The target is a TraE/TraK family type IV conjugative transfer system protein from Enterobacter kobei.

Target sequence: MTQFAASFIYWRLNVTPENIDNNQKMILGFVPSAERDELKKALDIEAERIRKAGISTQFDTKEIRVMDDGSVQYSGVLKSSTTNGVIITPMKDQEKTYRLKLSYENGVINLHSFEELQPVSTTN

Starting nanobody, numbered sequentially along the chain: QVQLVESGGGLVQAGGSLRLSCAASGSISDIALMGWYRQAPGKQRELVAAIPNGGFEIYADSVKGRFTLSRDNAKNTVYLQMNSLKPEDTAVYYCNVRQDRNYWGQGTQVTVSS

Computed backbone of the complex, before any changes:
């Protein structure tokens, strides 16, 4: 189960304008059909933002925790850059934590949620 | 509705190769995930390889470098080329299409003898 969590983290958080559509197809393929439309709407919005703003991201995992409810948390650093077609501008690295809820049903891996967790307090 | 027919299973010596085929008929969604699962006696069914339309292949760690999944969209067929087969690969192999629900083939037996 955790080997697929790493794949979802990779596809969701290591994106460019060129790969965003394919990465999102990989993710949606593992989402149960009843849950897919809502996630697809959110992903379409993100893909438009990525393409329009020329955003590229890379996630550097620092910690993985399996929670009592069976969900998996990934904490790490999200590195970003943006381009306007002339220059590439690195953005400030951001510490991020994500929680994934997966299930395993009759050999089928389901991705039920992929959420960014809010920090308890805002600090710089 | 999706119907799946597997073929290509059989008995092979360790180190040998087999190629499985799965022909899909019916309405295949643009976001369908197609692939192969396997189940050995007394074990849970496990993913072997999968590919979404327009995406790239994902493999179980136990088969990476030995198995190759390919897809012929014109024939709605997926293939699993299995090289360097091991006795541990012995299982019933099931074709799967995942879209509005999971569709399964009947299974094809692969037996790898030492």
């Amino acid at each position: 189960m955790t080997q697929f969590a790493a794949s979802f983290i990779y596809w969701r958080l290591n994106v460019t304008p060129e790969n965003i559509d394919n990465n999102q197809k990989m993710i949606l393929g593992f989402v149960p059909s009843a849950e897919r439309d809502e996630l697809k709407k959110a992903l379409d919005i993100e893909a438009e933002r990525i393409r329009k703003a020329g955003i590229s991201t890379q996630f550097d995992t620092k910690e993985i925790r399996v929670m009592d409810d069976g969900s998996v948390q990934y904490s790490g650093v999200l590195k970003s850059s943006t381009t306007n077609g002339v220059i590439i501008t690195p953005m400030k690295d951001q510490e991020k934590t994500y929680r994934l809820k997966l299930s395993y049903e009759n050999g089928v891996i389901n991705l039920h949620s992929f959420e960014e967790l809010q920090p308890v307090s805002t600090t710089n | 509705q999706v119907q799946l027919v597997e073929s290509g299973g059989g008995l092979v010596q360790a180190g040998g190769s087999l190629r499985l085929s799965c022909a899909a008929s019916g309405s295949i969604s643009d976001i369908a995930l197609m692939g192969w699962y396997r189940q050995a006696p007394g074990k849970q069914r496990e993913l072997v390889a999968a590919i979404p339309n327009g995406g790239f292949e994902i493999y179980a760690d136990s088969v990476k470098g030995r198995f190759t999944l390919s897809r012929d969209n014109a024939k709605n067929t997926v293939y699993l080329q299995m090289n360097s087969l091991k006795p541990e690969d012995t299982a019933v192999y099931y074709c799967n299409v995942r879209q509005d629900r999971n569709y399964w083939g009947q299974g094809t037996q692969v037996t790898v003898s030492s």

All structures and outcomes here are computed predictions, and none has been checked by experiment.

## Trial 1: I31V+I58V

Problem: In the binder's CDR1, I31 rests against target R36, while I58 in CDR2 meets target F4 and W11. What happens when both shrink to valine?

Solution: Predicted affinity increases sharply, and this variant becomes the incumbent, the design that later mutations build on. V31 only grazes target R36, but V58 sits against target W11, M26 and F30. Binder L47 also reaches target F30, and binder F56 reaches target N22. Shorter side chains may let the binder settle closer, though neither mutation is tested alone.

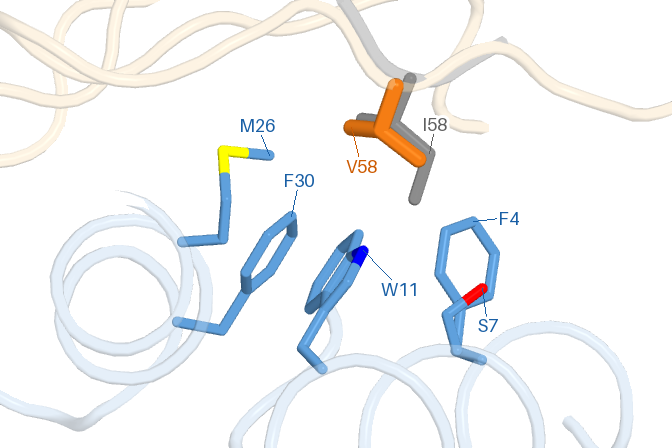
I58V beside target F4, W11, M26 and F30, with the old side chain gray, the new one orange and target residues blue. Dashes in these pictures mark polar contacts in a single prediction; the text goes by what most predictions agree on, which may be fewer bonds.

## Trial 2: G54F+F56Y

Problem: In CDR2, G54 skims target N22 and K25, and F56 lies against target W11, N22 and M26. How do an added ring and hydroxyl fare?

Solution: The pair is predicted to be deleterious. F54 gains no contacts, and although Y56 hydrogen-bonds to target N23, binder P52 loses target K25. The extra bulk may disturb the loop's fit.

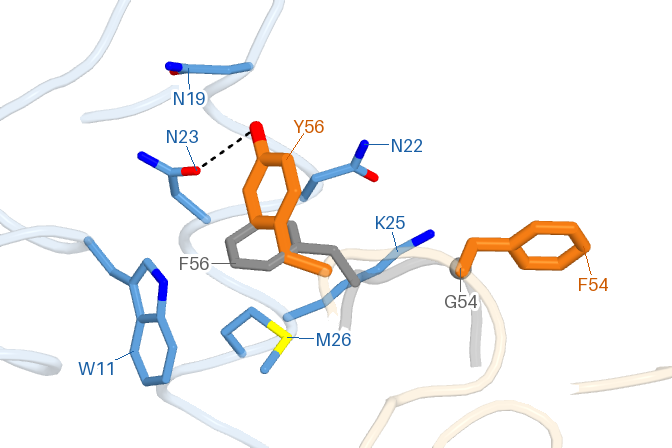
G54F+F56Y near target W11, N22, N23, K25 and M26.

## Trial 3: S29F+P52A+F56P

Problem: S29 in CDR1 has no stable partner. In CDR2, P52 touches target K25 and M26, and F56 touches target W11, N22 and M26. What comes of adding a phenylalanine and relocating the proline?

Solution: These mutations are predicted to boost binding, and all three are kept. A52 and P56 retain their predecessors' partners, while F29 finds none. Binder D30 gains packing and a salt bridge with target K25, and binder V31 meets target L28. Subtly reshaped loops may explain the gain.

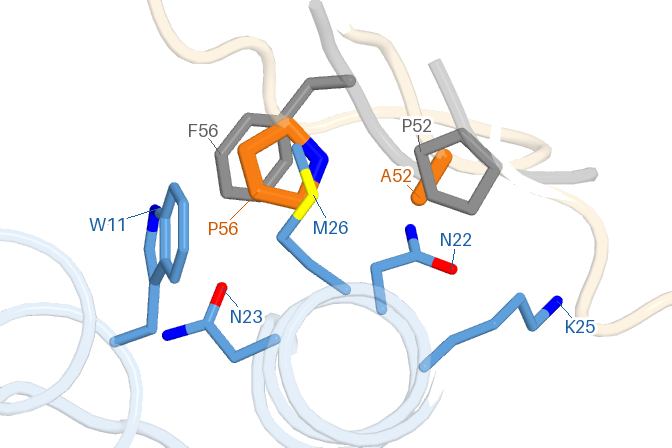
P52A+F56P alongside target W11, N22, K25 and M26.

## Trial 4: A50D+N53K

Problem: CDR2's A50 lightly touches target M26 and F30, as N53 does target N22 and K25. What does introducing charges do?

Solution: Predicted affinity decreases steeply, and no reliable binding pose emerges. Aspartate may be costly to bury beside hydrophobic residues, and lysine may repel target K25.

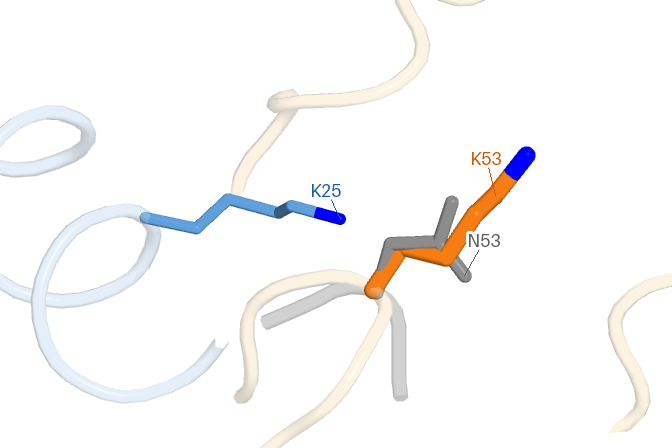
N53K near target K25, superimposed on the incumbent's pose.

## Trial 5: V31S+Y59T

Problem: V31 in CDR1 contacts target L28, and Y59 in CDR2 grazes target Q3. How do small polar replacements compare?

Solution: The change is predicted to be roughly neutral, so the incumbent stays. T59 makes a backbone hydrogen bond to target Q3, while S31 has no lasting contact. Binder D30 and V58 stop packing against target K25 and F30, respectively. Gains and losses may cancel.

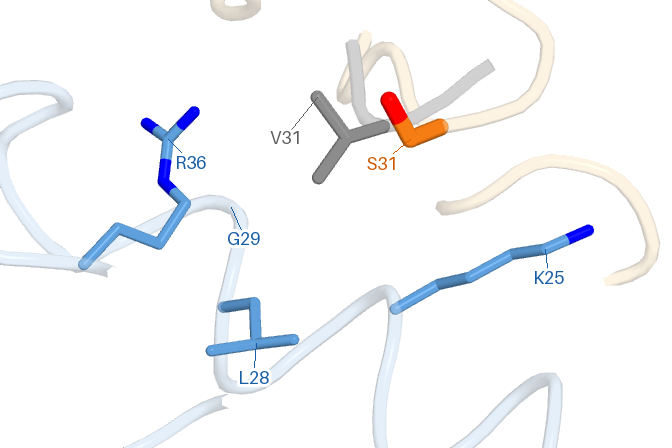
V31S with target K25, L28, G29 and R36.

## Trial 6: D30E+G54L+R98L

Problem: Binder D30 pairs with target K25, and binder G54's backbone hydrogen-bonds to target N22. R98 in CDR3 lies against target F30 and hydrogen-bonds to target N110 and the backbone of G29, F30 and I109. What if all three change?

Solution: The combination is predicted to be very harmful, leaving no dependable pose. Leucine cannot supply arginine's side-chain hydrogen bonds, a plausible cause, though the other mutations may contribute.

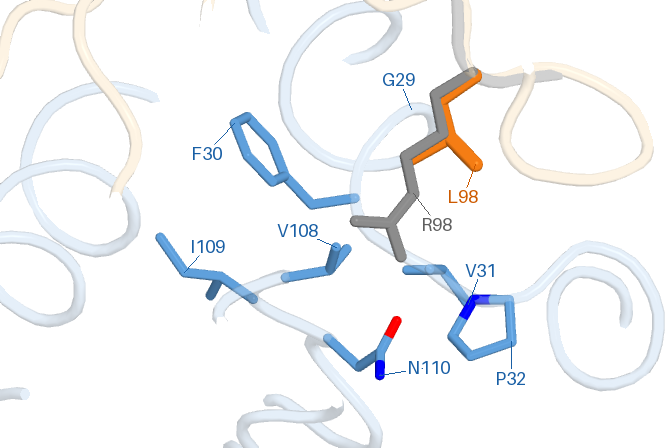
R98L overlaid on the incumbent's pose, near target G29, F30, I109 and N110.

## Trial 7: L33V+N53Y+R98W

Problem: L33 in CDR1 covers target M26, G29 and F30, binder N53 skims target N22 and K25, and binder R98 bonds to the target backbone. How do a valine and two aromatics perform?

Solution: They are predicted to diminish binding greatly, and the binder cannot be placed with confidence. Tryptophan probably cannot reproduce arginine's fan of hydrogen bonds, and valine may fall short of the target helix.

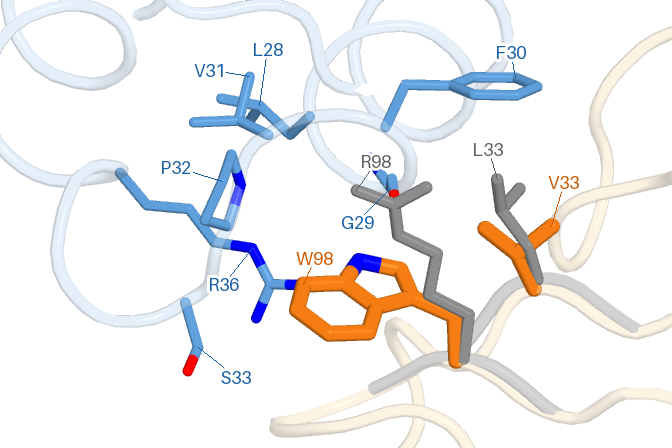
L33V+R98W overlaid on the incumbent's pose, near target G29, F30 and S33.

## Trial 8: N53Y+Y59G

Problem: Both CDR2 residues make only glancing contact, N53 with target N22 and K25, and Y59 with target Q3. Does enlarging one and stripping the other matter?

Solution: Predicted affinity decreases. Y53 remains peripheral, G59 has no consistent contact, and binder D30 loses its packing and salt bridge with target K25. That loss, or a loop loosened by glycine, could be responsible.

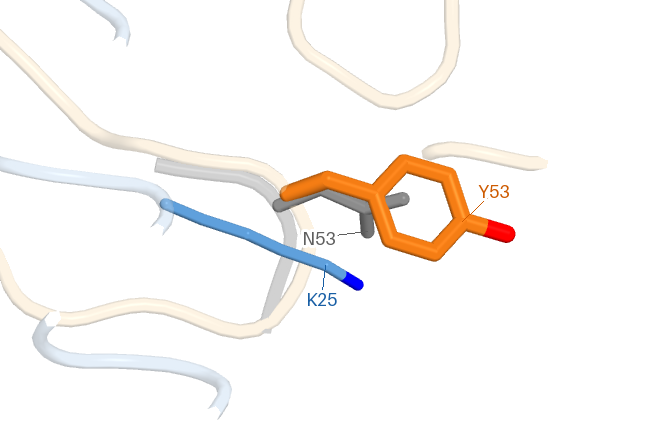
N53Y next to target K25.

## Trial 9: I51K+R98P

Problem: I51 in CDR2 just brushes target M26, while binder R98 hydrogen-bonds to target G29, F30, I109 and N110. What do lysine and proline do here?

Solution: The pair is predicted to be strongly deleterious, with no trustworthy pose. Proline donates no hydrogen bonds and may distort CDR3, while lysine could unsettle the base of CDR2.

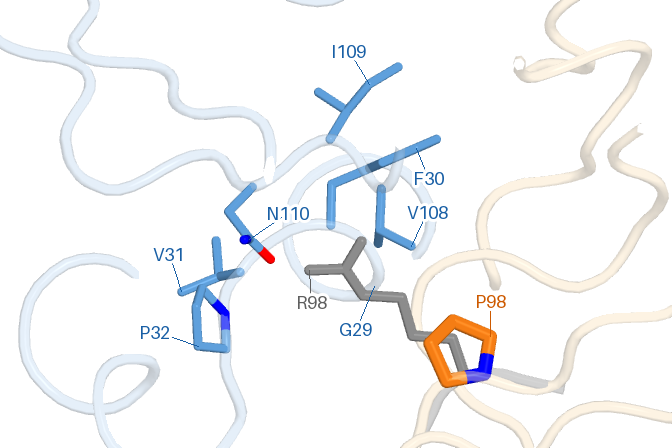
R98P placed on the incumbent's pose, beside target G29, F30, I109 and N110.

## Trial 10: L33I+I51L+G55D

Problem: Binder L33 rests on target M26, G29 and F30. In CDR2, I51 and G55 graze target M26 and N22, respectively. What follows from two isomer swaps and an aspartate?

Solution: A large decrease in affinity is predicted, and the pose shifts. I33 now meets target F4, S7, W11 and F30, L51 brushes target F4, and D55 hydrogen-bonds to the target backbone from M1 to F4. Binder D30, V31 and L47 lose packing against target K25, L28 and F30, which the new contacts apparently cannot offset.

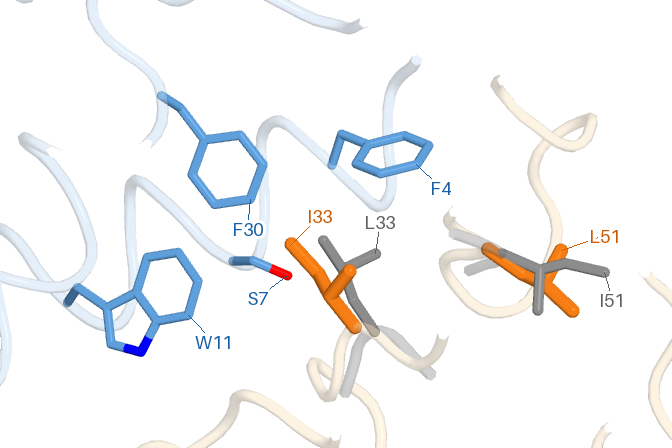
L33I+I51L near target F4, S7, W11 and F30, with the incumbent overlaid on the variant's pose.

## Trial 11: L33I+A50L+G55N

Problem: Binder L33 contacts target M26, G29 and F30, with binder A50 at the edge of that patch and binder G55 skimming target N22. How do different branching and more bulk fare?

Solution: The trio is predicted to be very harmful, and its pose is uncertain. Leucine may overfill position 50, although this trial also shares L33I and the loss of G55 with the previous one.

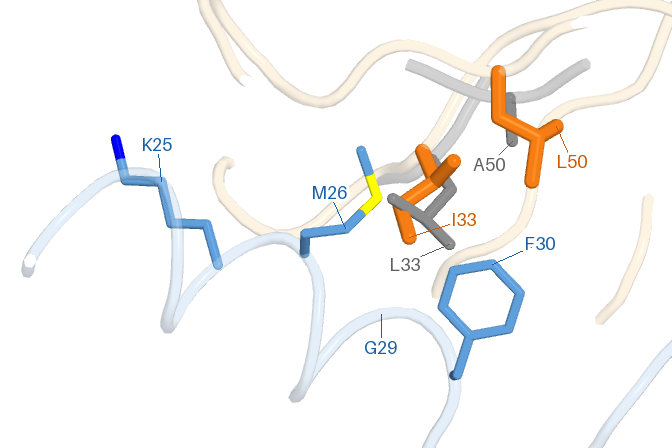
L33I+A50L beside target K25, M26, G29 and F30.

## Trial 12: N53T+P56E+V58S

Problem: In CDR2, N53 grazes target N22 and K25, P56 contacts target W11, N22 and M26, and V58 currently meets target F4, W11, M26 and F30. What if this face becomes more polar?

Solution: Predicted affinity decreases drastically, and the binder docks differently. E56 touches target I87, S58 touches target V86 and I87, and T53 has no stable partner. The original hydrophobic patch probably suits glutamate and serine poorly.

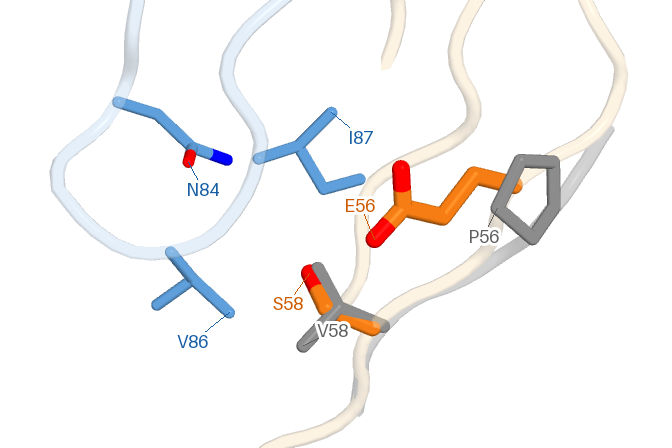
P56E+V58S near target N84, V86 and I87, with the incumbent overlaid on the variant's pose.

## Trial 13: V31A+G55N

Problem: Binder V31 leans on target L28, and binder G55 lightly contacts target N22. What happens when the first shrinks and the second grows?

Solution: The mutations are predicted to diminish binding. Neither new residue holds a contact, and binder D30 and P56 lose packing against target K25 and W11, respectively. Glycine's flexibility may help seat the neighboring proline.

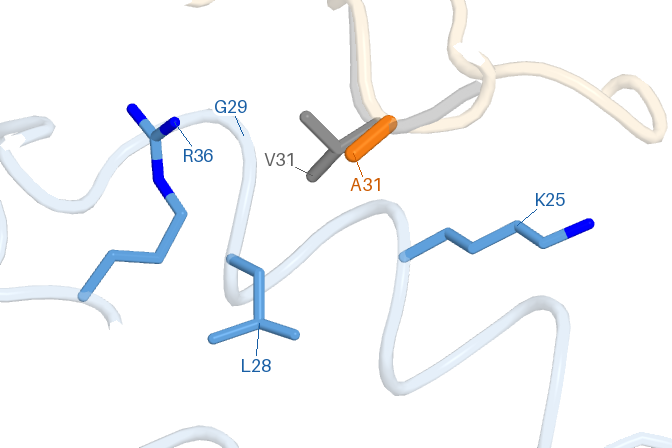
V31A alongside target K25, L28, G29 and R36.

## Trial 14: V31I+R98Q+D100S

Problem: Binder V31 touches target L28. In CDR3, R98 bonds to target G29, F30, I109 and N110, and D100's backbone bonds to target S33. What is the effect of a larger residue 31 and two fewer charges?

Solution: It is predicted to be severely deleterious, and no convincing pose appears. Glutamine can donate hydrogen bonds, but likely lacks the reach and donors to replace arginine.

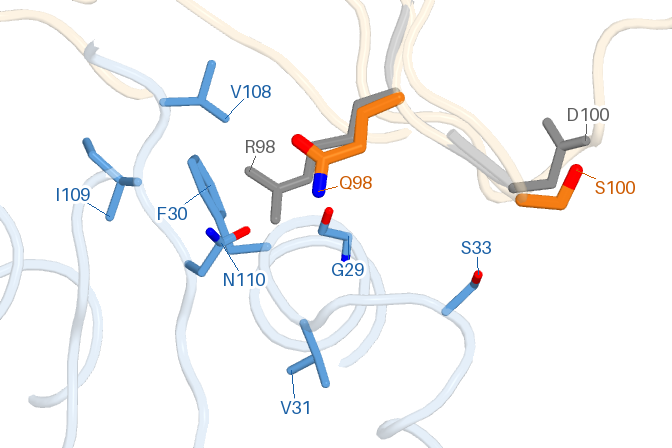
R98Q+D100S superimposed on the incumbent's pose, near target F30, S33, I109 and N110.

## Trial 15: V31I+N53S+V58Y

Problem: Binder V31 contacts target L28, binder N53 skims target N22 and K25, and binder V58 sits among target F4, W11, M26 and F30. How do isoleucine, serine and tyrosine compare?

Solution: The set is predicted to be beneficial and becomes the incumbent. I31 returns to target R36, and S53 hydrogen-bonds to target K25. Y58 lies along target Q3, F4, S7 and W11 and hydrogen-bonds to Q3, while binder D61 switches its bond with Q3 from backbone to side chain. These gains seem to outweigh the packing that binder D30 and P56 lose against target K25 and N22.

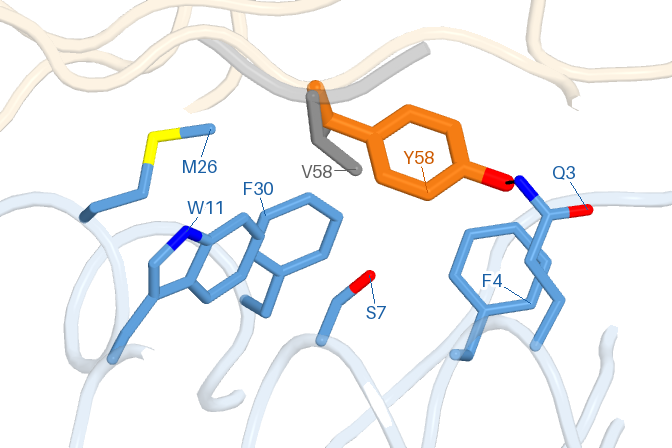
V58Y among target Q3, F4, S7 and W11.

## Trial 16: E57L+R98T+N102T

Problem: E57 in CDR2 brushes target W11 and M26. In CDR3, R98 bonds to the target backbone and N110, and N102 grazes target V108. What do a leucine and two threonines bring?

Solution: Binding is predicted to diminish greatly, with no reliable pose. Threonine is probably too short to span arginine's partners, though its effect is not isolated.

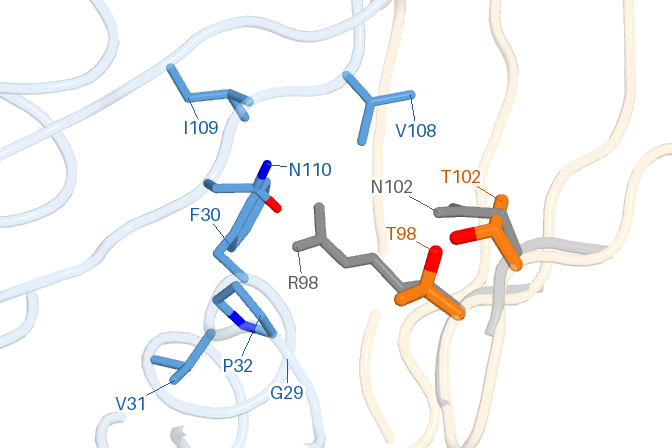
R98T+N102T overlaid on the incumbent's pose, near target F30, V108, I109 and N110.

## What the target wants

The best design comes from trial 15, with predicted binding far better than the start. It carries S29F+P52A+N53S+F56P+I58Y, position 31 having returned to isoleucine.

Final sequence: QVQLVESGGGLVQAGGSLRLSCAASGSIFDIALMGWYRQAPGKQRELVAAIASGGPEYYADSVKGRFTLSRDNAKNTVYLQMNSLKPEDTAVYYCNVRQDRNYWGQGTQVTVSS

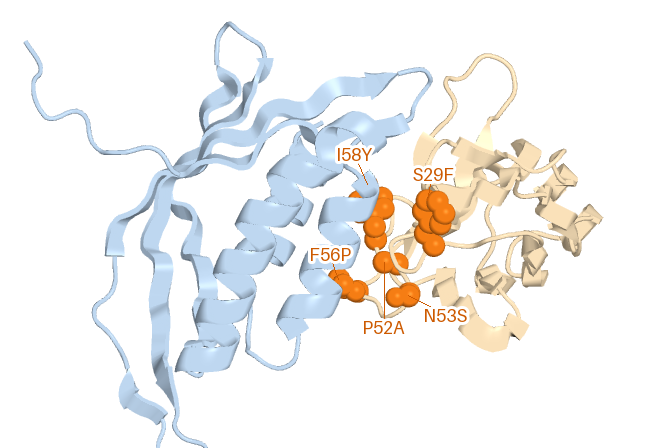
The final complex, with the target pale blue, the binder pale orange and side chains that differ from the start as orange spheres.

The predictions favor arginine at binder position 98, bonding to target N110 and the backbone of G29, F30 and I109. Every variant replacing it loses a reliable pose, although each carries other mutations too.

They also favor nonpolar cover for target F4, W11, M26 and F30, supplied by binder L33, L47, A52, P56 and residue 58. Valine or tyrosine serves at 58, with tyrosine adding a hydrogen bond to target Q3. The binder's framework aromatics Y37 and W104 cover target V108.

Around this core, the modelled contacts are mostly polar: an acidic D30 and a small S53 engage target K25, binder D61 bonds to target Q3, and the CDR3 backbone bonds to target S33 and R36.

The predictions disfavor variants with charge or bulk at binder position 50, replacements for L33, G54 or G55, or glutamate and serine at 56 and 58. Since these mutations come in combinations, each warning is an inference.